Editing a minibinder against an Immunity protein 40 domain

The target is an Immunity protein 40 domain-containing protein from Actinomycetes, possibly just one domain of it: MTVTDLSFLQPDLQSGARCDPNGEVSWPASQASAVIEALAGSGRLILGLDIRDYQSDGTFIEVPRWSYTGSDVQEACSIALAVLSHGDLPGEWVLVTW

The starting minibinder is: EIIYIRYDENTIVRFDADELGIDPEKLSQENVRKIQELEVNGKTYYRIIFKAGIRLVVDEDGNIVYAAVPGEDEAEIVSRYKIIQ

All structures and binding changes described here are computed predictions, not lab measurements.

The first mutant carries R55->F. In the starting binder, R55 sits on strand 5 and forms salt bridges with the target's E24, D50 and E62, close to the like-charged target R52. The R55->F variant is predicted to lose much of its affinity, and the starting design stays as the current lead. The mutant cannot be placed on the target with confidence. A likely reason is that phenylalanine offers the acidic cluster neither a positive charge nor side-chain hydrogen bonds.

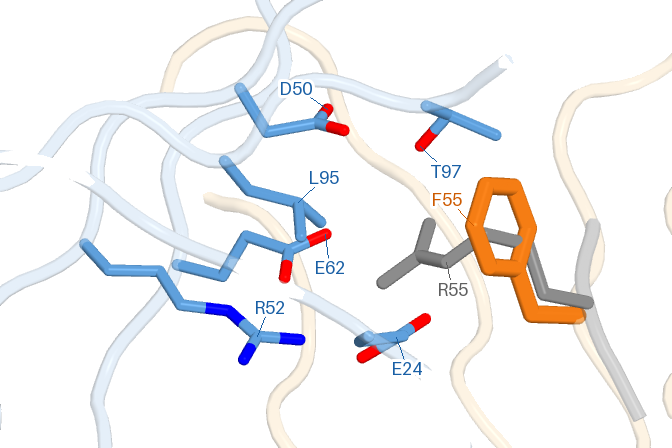
R55->F, with the old side chain in gray, the new one in orange and target residues, including E24, D50, R52 and E62, in blue. Throughout, dashed lines are the polar contacts of just the one model drawn; the text goes by what most predictions agree on, which may be fewer bonds.

Next is Y66->L on strand 6, where the tyrosine rests against the target's N22 and E24 and hydrogen bonds to its E24 and R52. The edit greatly weakens predicted binding and is dropped. No reliable bound arrangement emerges. Leucine keeps some hydrophobic bulk, but this polar patch probably suits a flat ring tipped with a hydroxyl.

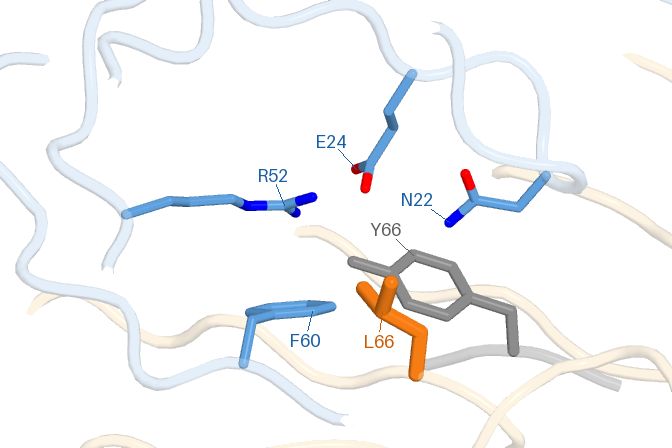
Y66->L beside target N22, E24, R52 and F60.

R33->Y changes a strand 3 arginine that lies against the target's L47 and T69 and hydrogen bonds to the backbone of its Y68 and G70. With this edit, modelled binding drops sharply, so the arginine stays. The tyrosine keeps those contacts and adds a hydrogen bond to the target's T69 backbone. Elsewhere, binder K34 and L38 lose their packing against target W98 and V3, while binder E39 and Y66 pick up target T2 and F60. This mixed exchange does not readily explain so large a loss.

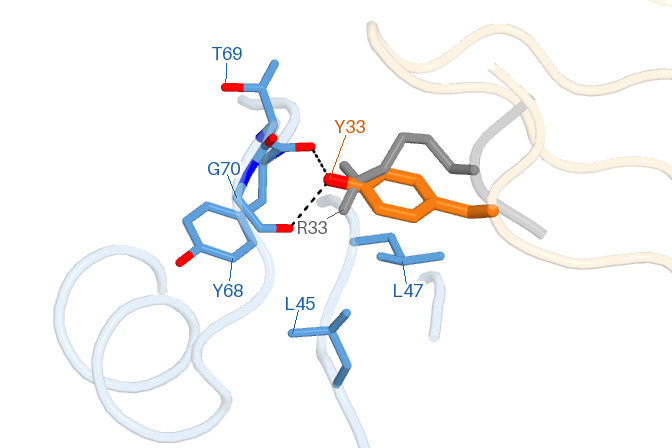
R33->Y beside target L47, Y68, T69 and G70.

E74->K + V78->I pairs a loop edit with one on strand 7. Binder E74 only grazes the target's E62, and V78 has no lasting contact with the target. The predicted effect on binding is an improvement, and this mutant becomes the current lead. K74 brushes the target from I61 to P64, I78 still makes no consistent contact, and binder Y81 gains packing against target N22. Since the edits arrive together, this comparison cannot credit either one.

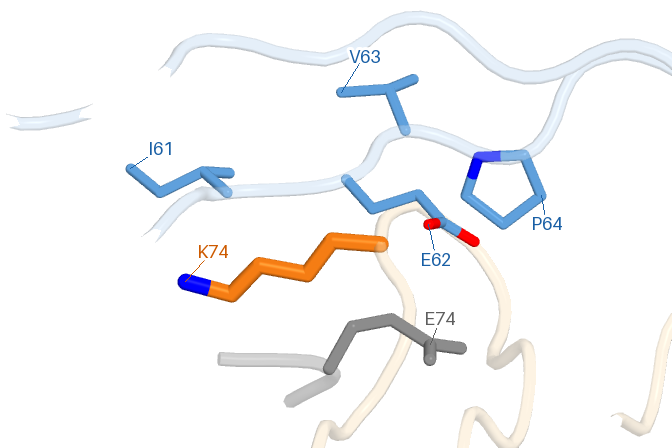
E74->K beside target I61, E62, V63 and P64.

L38->Y alters a strand 3 leucine that, in the current lead, leans on the target's N22. The variant is predicted to lose a great deal of affinity and is set aside. It has no dependable docked position, so there are no new contacts to inspect. The ring may simply fit poorly where the leucine sits.

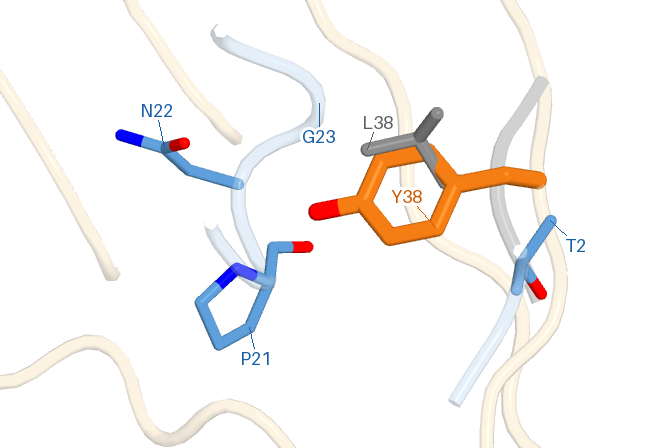
L38->Y beside target T2, P21, N22 and G23.

L38->Q puts a polar amide in place of the same leucine next to target N22. It substantially weakens computed binding, and L38 is retained. The glutamine both touches N22 and hydrogen bonds to it, but the binder as a whole sits differently. Taken with the tyrosine result, this suggests that a compact, nonpolar side chain helps maintain the binder's seating.

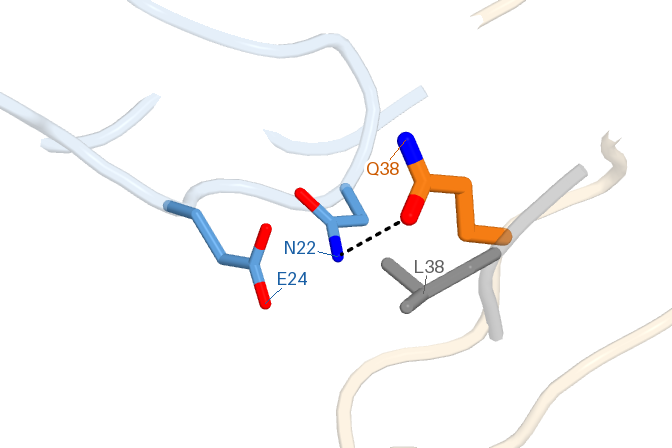
L38->Q beside target N22 and E24.

D73->F replaces a loop aspartate that only skims the target's V63 and P64. Binding falls steeply in the prediction, leaving the current lead in place. The phenylalanine finds no stable partner. Nearby, binder A75 loses its packing and backbone hydrogen bond with target E62, and binder I77 comes off target F60. The aspartate may shape the loop so that strand 7 lines up with the target, an indirect role that would explain why such a light contact matters.

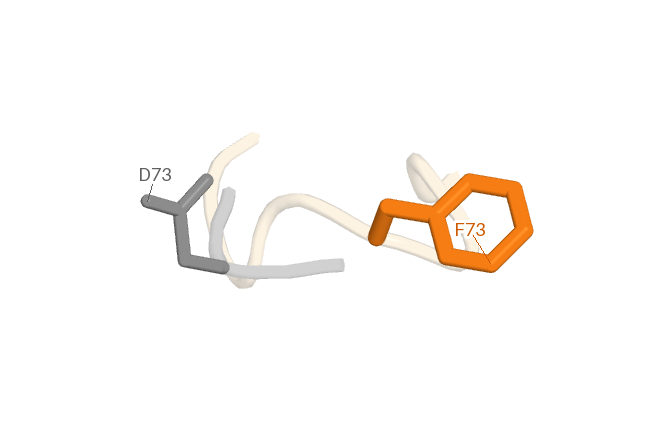
D73->F, with no target residue near enough to be drawn.

K74->E restores the original glutamate in place of the loop lysine that lightly touches target I61 through P64. Judged against the current lead, the computed effect is an improvement, and this mutant takes over. E74 now settles against target I61, perhaps through the nonpolar part of its side chain. The new lead differs from the start only by V78->I, which isolates that edit as beneficial in the predictions. With no steady target contact of its own, I78 presumably acts by adjusting how strand 7 sits.

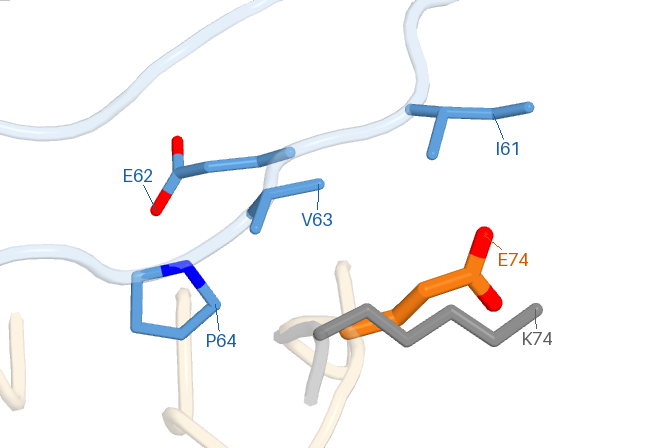
K74->E beside target I61, E62, V63 and P64.

A52->G removes the methyl group from a binder loop residue in glancing contact with target S67. The variant is expected to keep about the same affinity and is not adopted. The glycine backbone hydrogen bonds to S67, while binder Y81 loses a hydrogen bond to target N22. The two changes may roughly cancel.

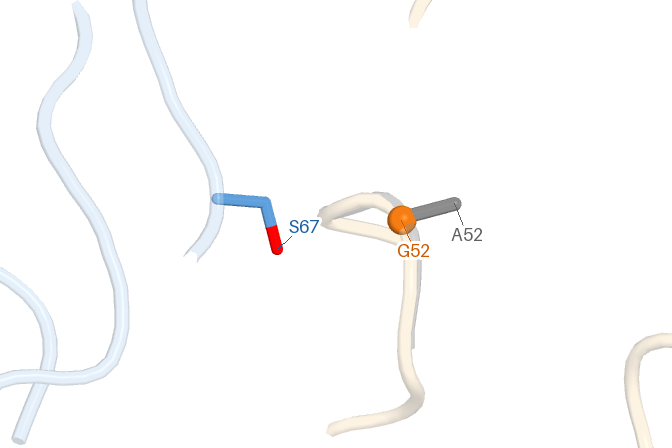
A52->G beside target S67.

R47->H shortens a strand 4 side chain that lies over the target's G23. The edit severely weakens predicted binding and is discarded. The complex has no trustworthy geometry. Glycine leaves the target's backbone exposed, and a long, flexible arginine may cover it in a way that histidine cannot, though the lost charge could also matter.

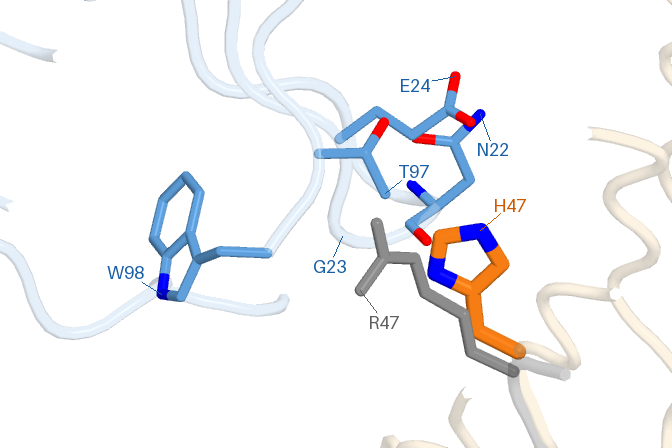
R47->H beside target N22, G23 and E24.

L38->Q + E39->L changes neighbours on strand 3, where L38 contacts target N22 and E39 just reaches target T2. Modelled binding drops a long way, and neither edit is kept. The binder's position becomes uncertain. L38->Q was already costly alone on an earlier lead, so it could account for the result, and the role of E39->L remains unknown.

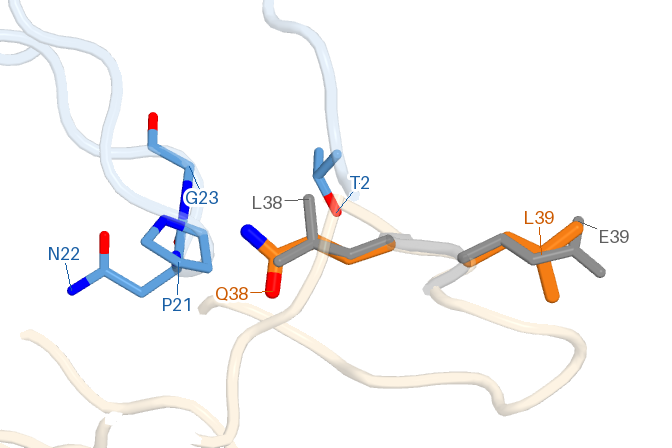
L38->Q + E39->L beside target T2, P21, N22 and G23.

R33->W + P70->V edits separate parts of the interface. Binder R33 meets target L47 and T69 and the backbone of Y68 and G70, while binder P70, on strand 6, sits against target P64. The predicted effect is a large reduction in binding, so the current lead stands.

W33 rests on target L45 and L47 without the arginine's hydrogen bonds, and V70 makes only faint contact with target L49, D50, W66 and S67. The binder shifts, and its I49, G53 and E74 lose contacts with target L47, S67 and I61, respectively. New contacts from binder R47 and R55 to target N22 and E24 apparently do not compensate. Either edit could be driving the shift.

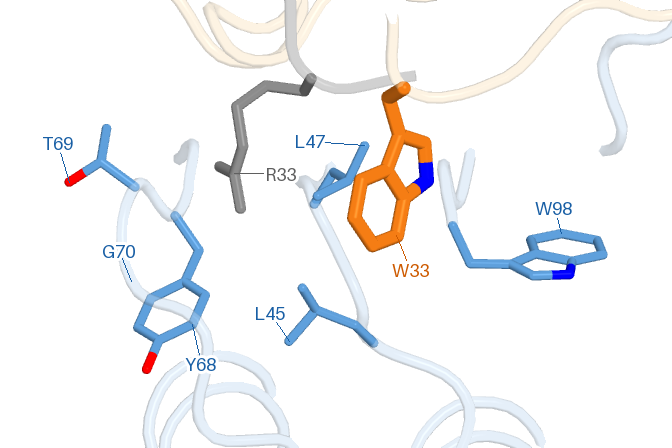
R33->W beside target L45, L47, Y68, T69 and G70.

Y66->Q swaps in an amide for the tyrosine that covers target N22 and E24 and hydrogen bonds to target E24 and R52. This variant loses much of its predicted affinity and goes no further. No convincing complex forms in the calculation. Glutamine can hydrogen bond and leucine can pack, yet neither substitutes, which suggests that the site needs tyrosine's combination of ring, reach and hydroxyl.

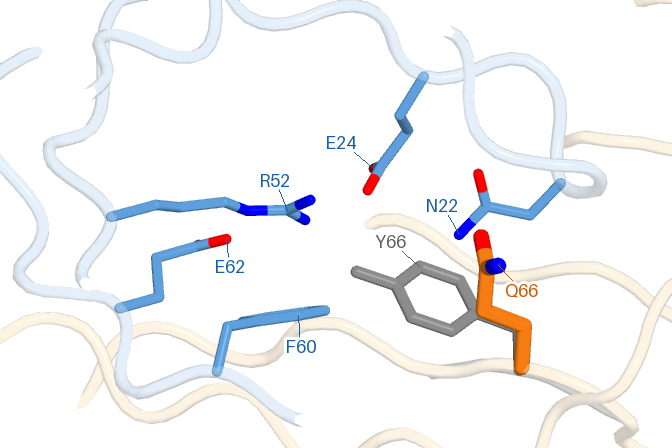
Y66->Q beside target N22, E24, R52 and F60.

R55->K + I77->L makes two conservative swaps. Binder R55 bridges the target's E24, D50 and E62, and I77 on strand 7 contacts target F60. Together the edits greatly weaken modelled binding, and both are left behind. The bound position is unresolved. Lysine keeps the charge but may be unable to engage several carboxylates as arginine's broad guanidinium group does. That remains a guess, because I77->L could also be responsible.

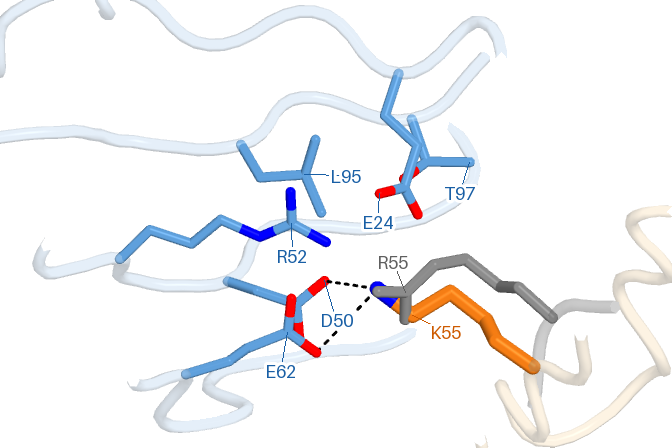
R55->K beside target E24, D50, R52 and E62.

In R47->H + A75->K, the old arginine lies over target G23, while the strand 7 alanine nestles against target E62 and shares a backbone hydrogen bond with it. Computed binding falls far below that of the current lead, which is retained.

H47 touches target E24 and hydrogen bonds to it and to the N22 backbone. K75 only grazes target V63 and P64. Binder I77 takes over the backbone bond to E62 and moves from target F60 to P64, and binder E76 replaces E74 against target I61. Strand 7 seems to have slipped by two residues. That may be costly, but R47->H is damaging alone, so A75->K cannot be singled out.

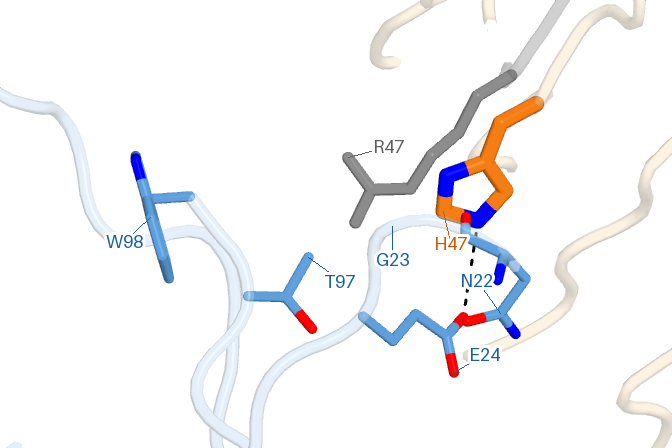
R47->H beside target N22, G23, E24, T97 and W98.

Y66->L now comes up on the lead that carries I78, where the tyrosine still engages target N22, E24 and R52. The effect on predicted binding is a large reduction, and the tyrosine stays. As before, the mutant has no reliable placement, so V78->I does not appear to relax the need for tyrosine here.

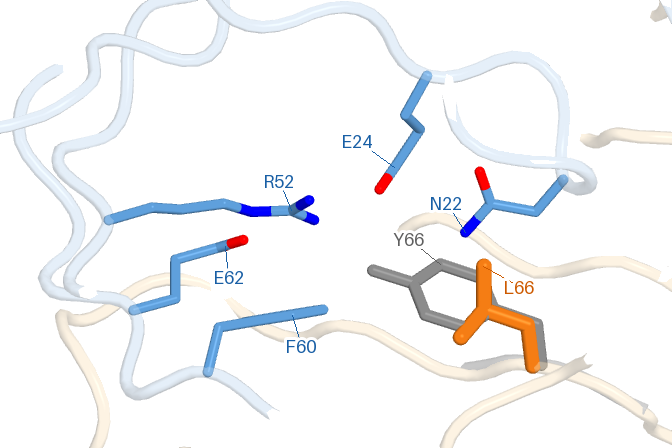
Y66->L beside target N22, E24, R52, F60 and E62.

R33->L puts a short hydrophobic side chain where arginine spans target L47 and T69 and bonds to the backbone of Y68 and G70. The variant is predicted to suffer a heavy loss of affinity and is not carried forward. Leucine retains only the L47 contact. Binder K51 picks up target T69, but binder G53 and Y81 lose hydrogen bonds to target S67 and N22. Since tyrosine fared badly even with backbone hydrogen bonds, arginine's charge or slender shape may be what counts.

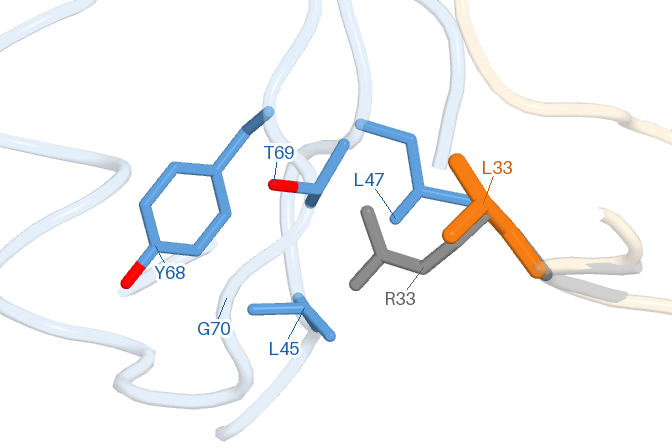
R33->L beside target L47, Y68, T69 and G70.

R55->N exchanges the arginine that pairs with target E24, D50 and E62 for a small, neutral amide. It sharply weakens predicted binding, and the current lead is unchanged. No well-defined complex results. Polarity alone seems insufficient, probably because asparagine lacks both the reach and the charge for this acidic cluster.

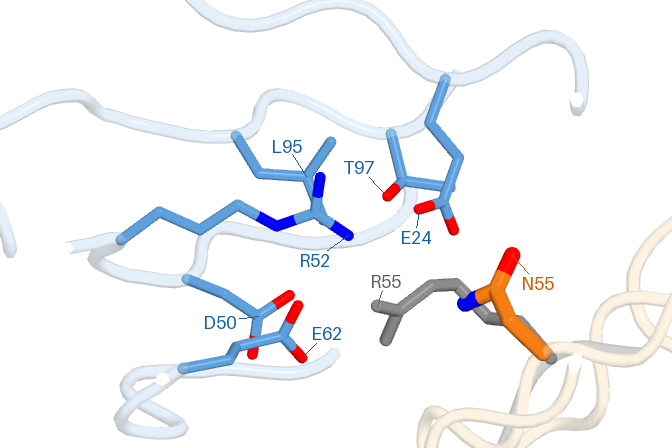
R55->N beside target E24, D50, R52 and E62.

The best design overall is the starting binder with V78->I alone. It has a confidently modelled interface and is predicted to bind far better than the start. Its sequence is: EIIYIRYDENTIVRFDADELGIDPEKLSQENVRKIQELEVNGKTYYRIIFKAGIRLVVDEDGNIVYAAVPGEDEAEIISRYKIIQ

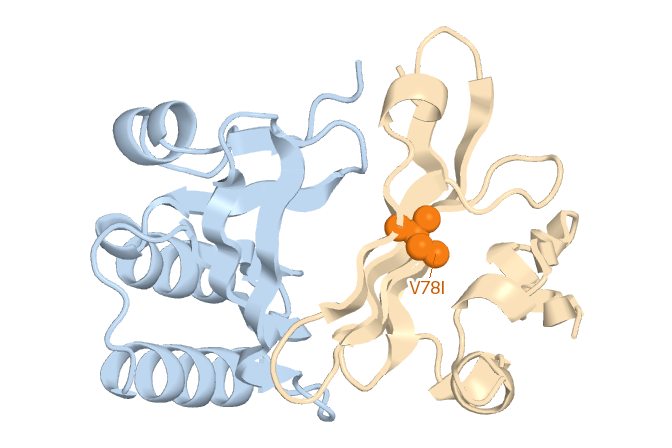
The final complex, with the target in pale blue, the binder in pale orange and the V78->I side chain as orange spheres.

The predictions favor a binder that meets the target's acidic E24, D50 and E62 with arginine at position 55, and its N22, E24 and R52 with tyrosine at 66. They also favor arginine at 33, lying along target L47 and T69 and reaching the neighbouring backbone, arginine at 47 over target G23, and leucine at 38 beside target N22. Binder K34 and I49 add packing around target L47, and binder Y81 covers target P21 and N22, though these positions were never varied.

Along the target strand from F60 to E62, the preferred arrangement has binder E74 against I61, A75 paired with the E62 backbone and I77 against F60. Aspartate at 73 and isoleucine at 78 seem to support this from within the binder, so residues with little or no target contact deserve attention too.

The predictions argue against neutral replacements for the interface arginines, leucine or glutamine at 66, tyrosine or glutamine at 38, and phenylalanine at 73. An added hydrogen bond is a poor guide on its own: here the models favor keeping the whole binder seated over gaining one local contact.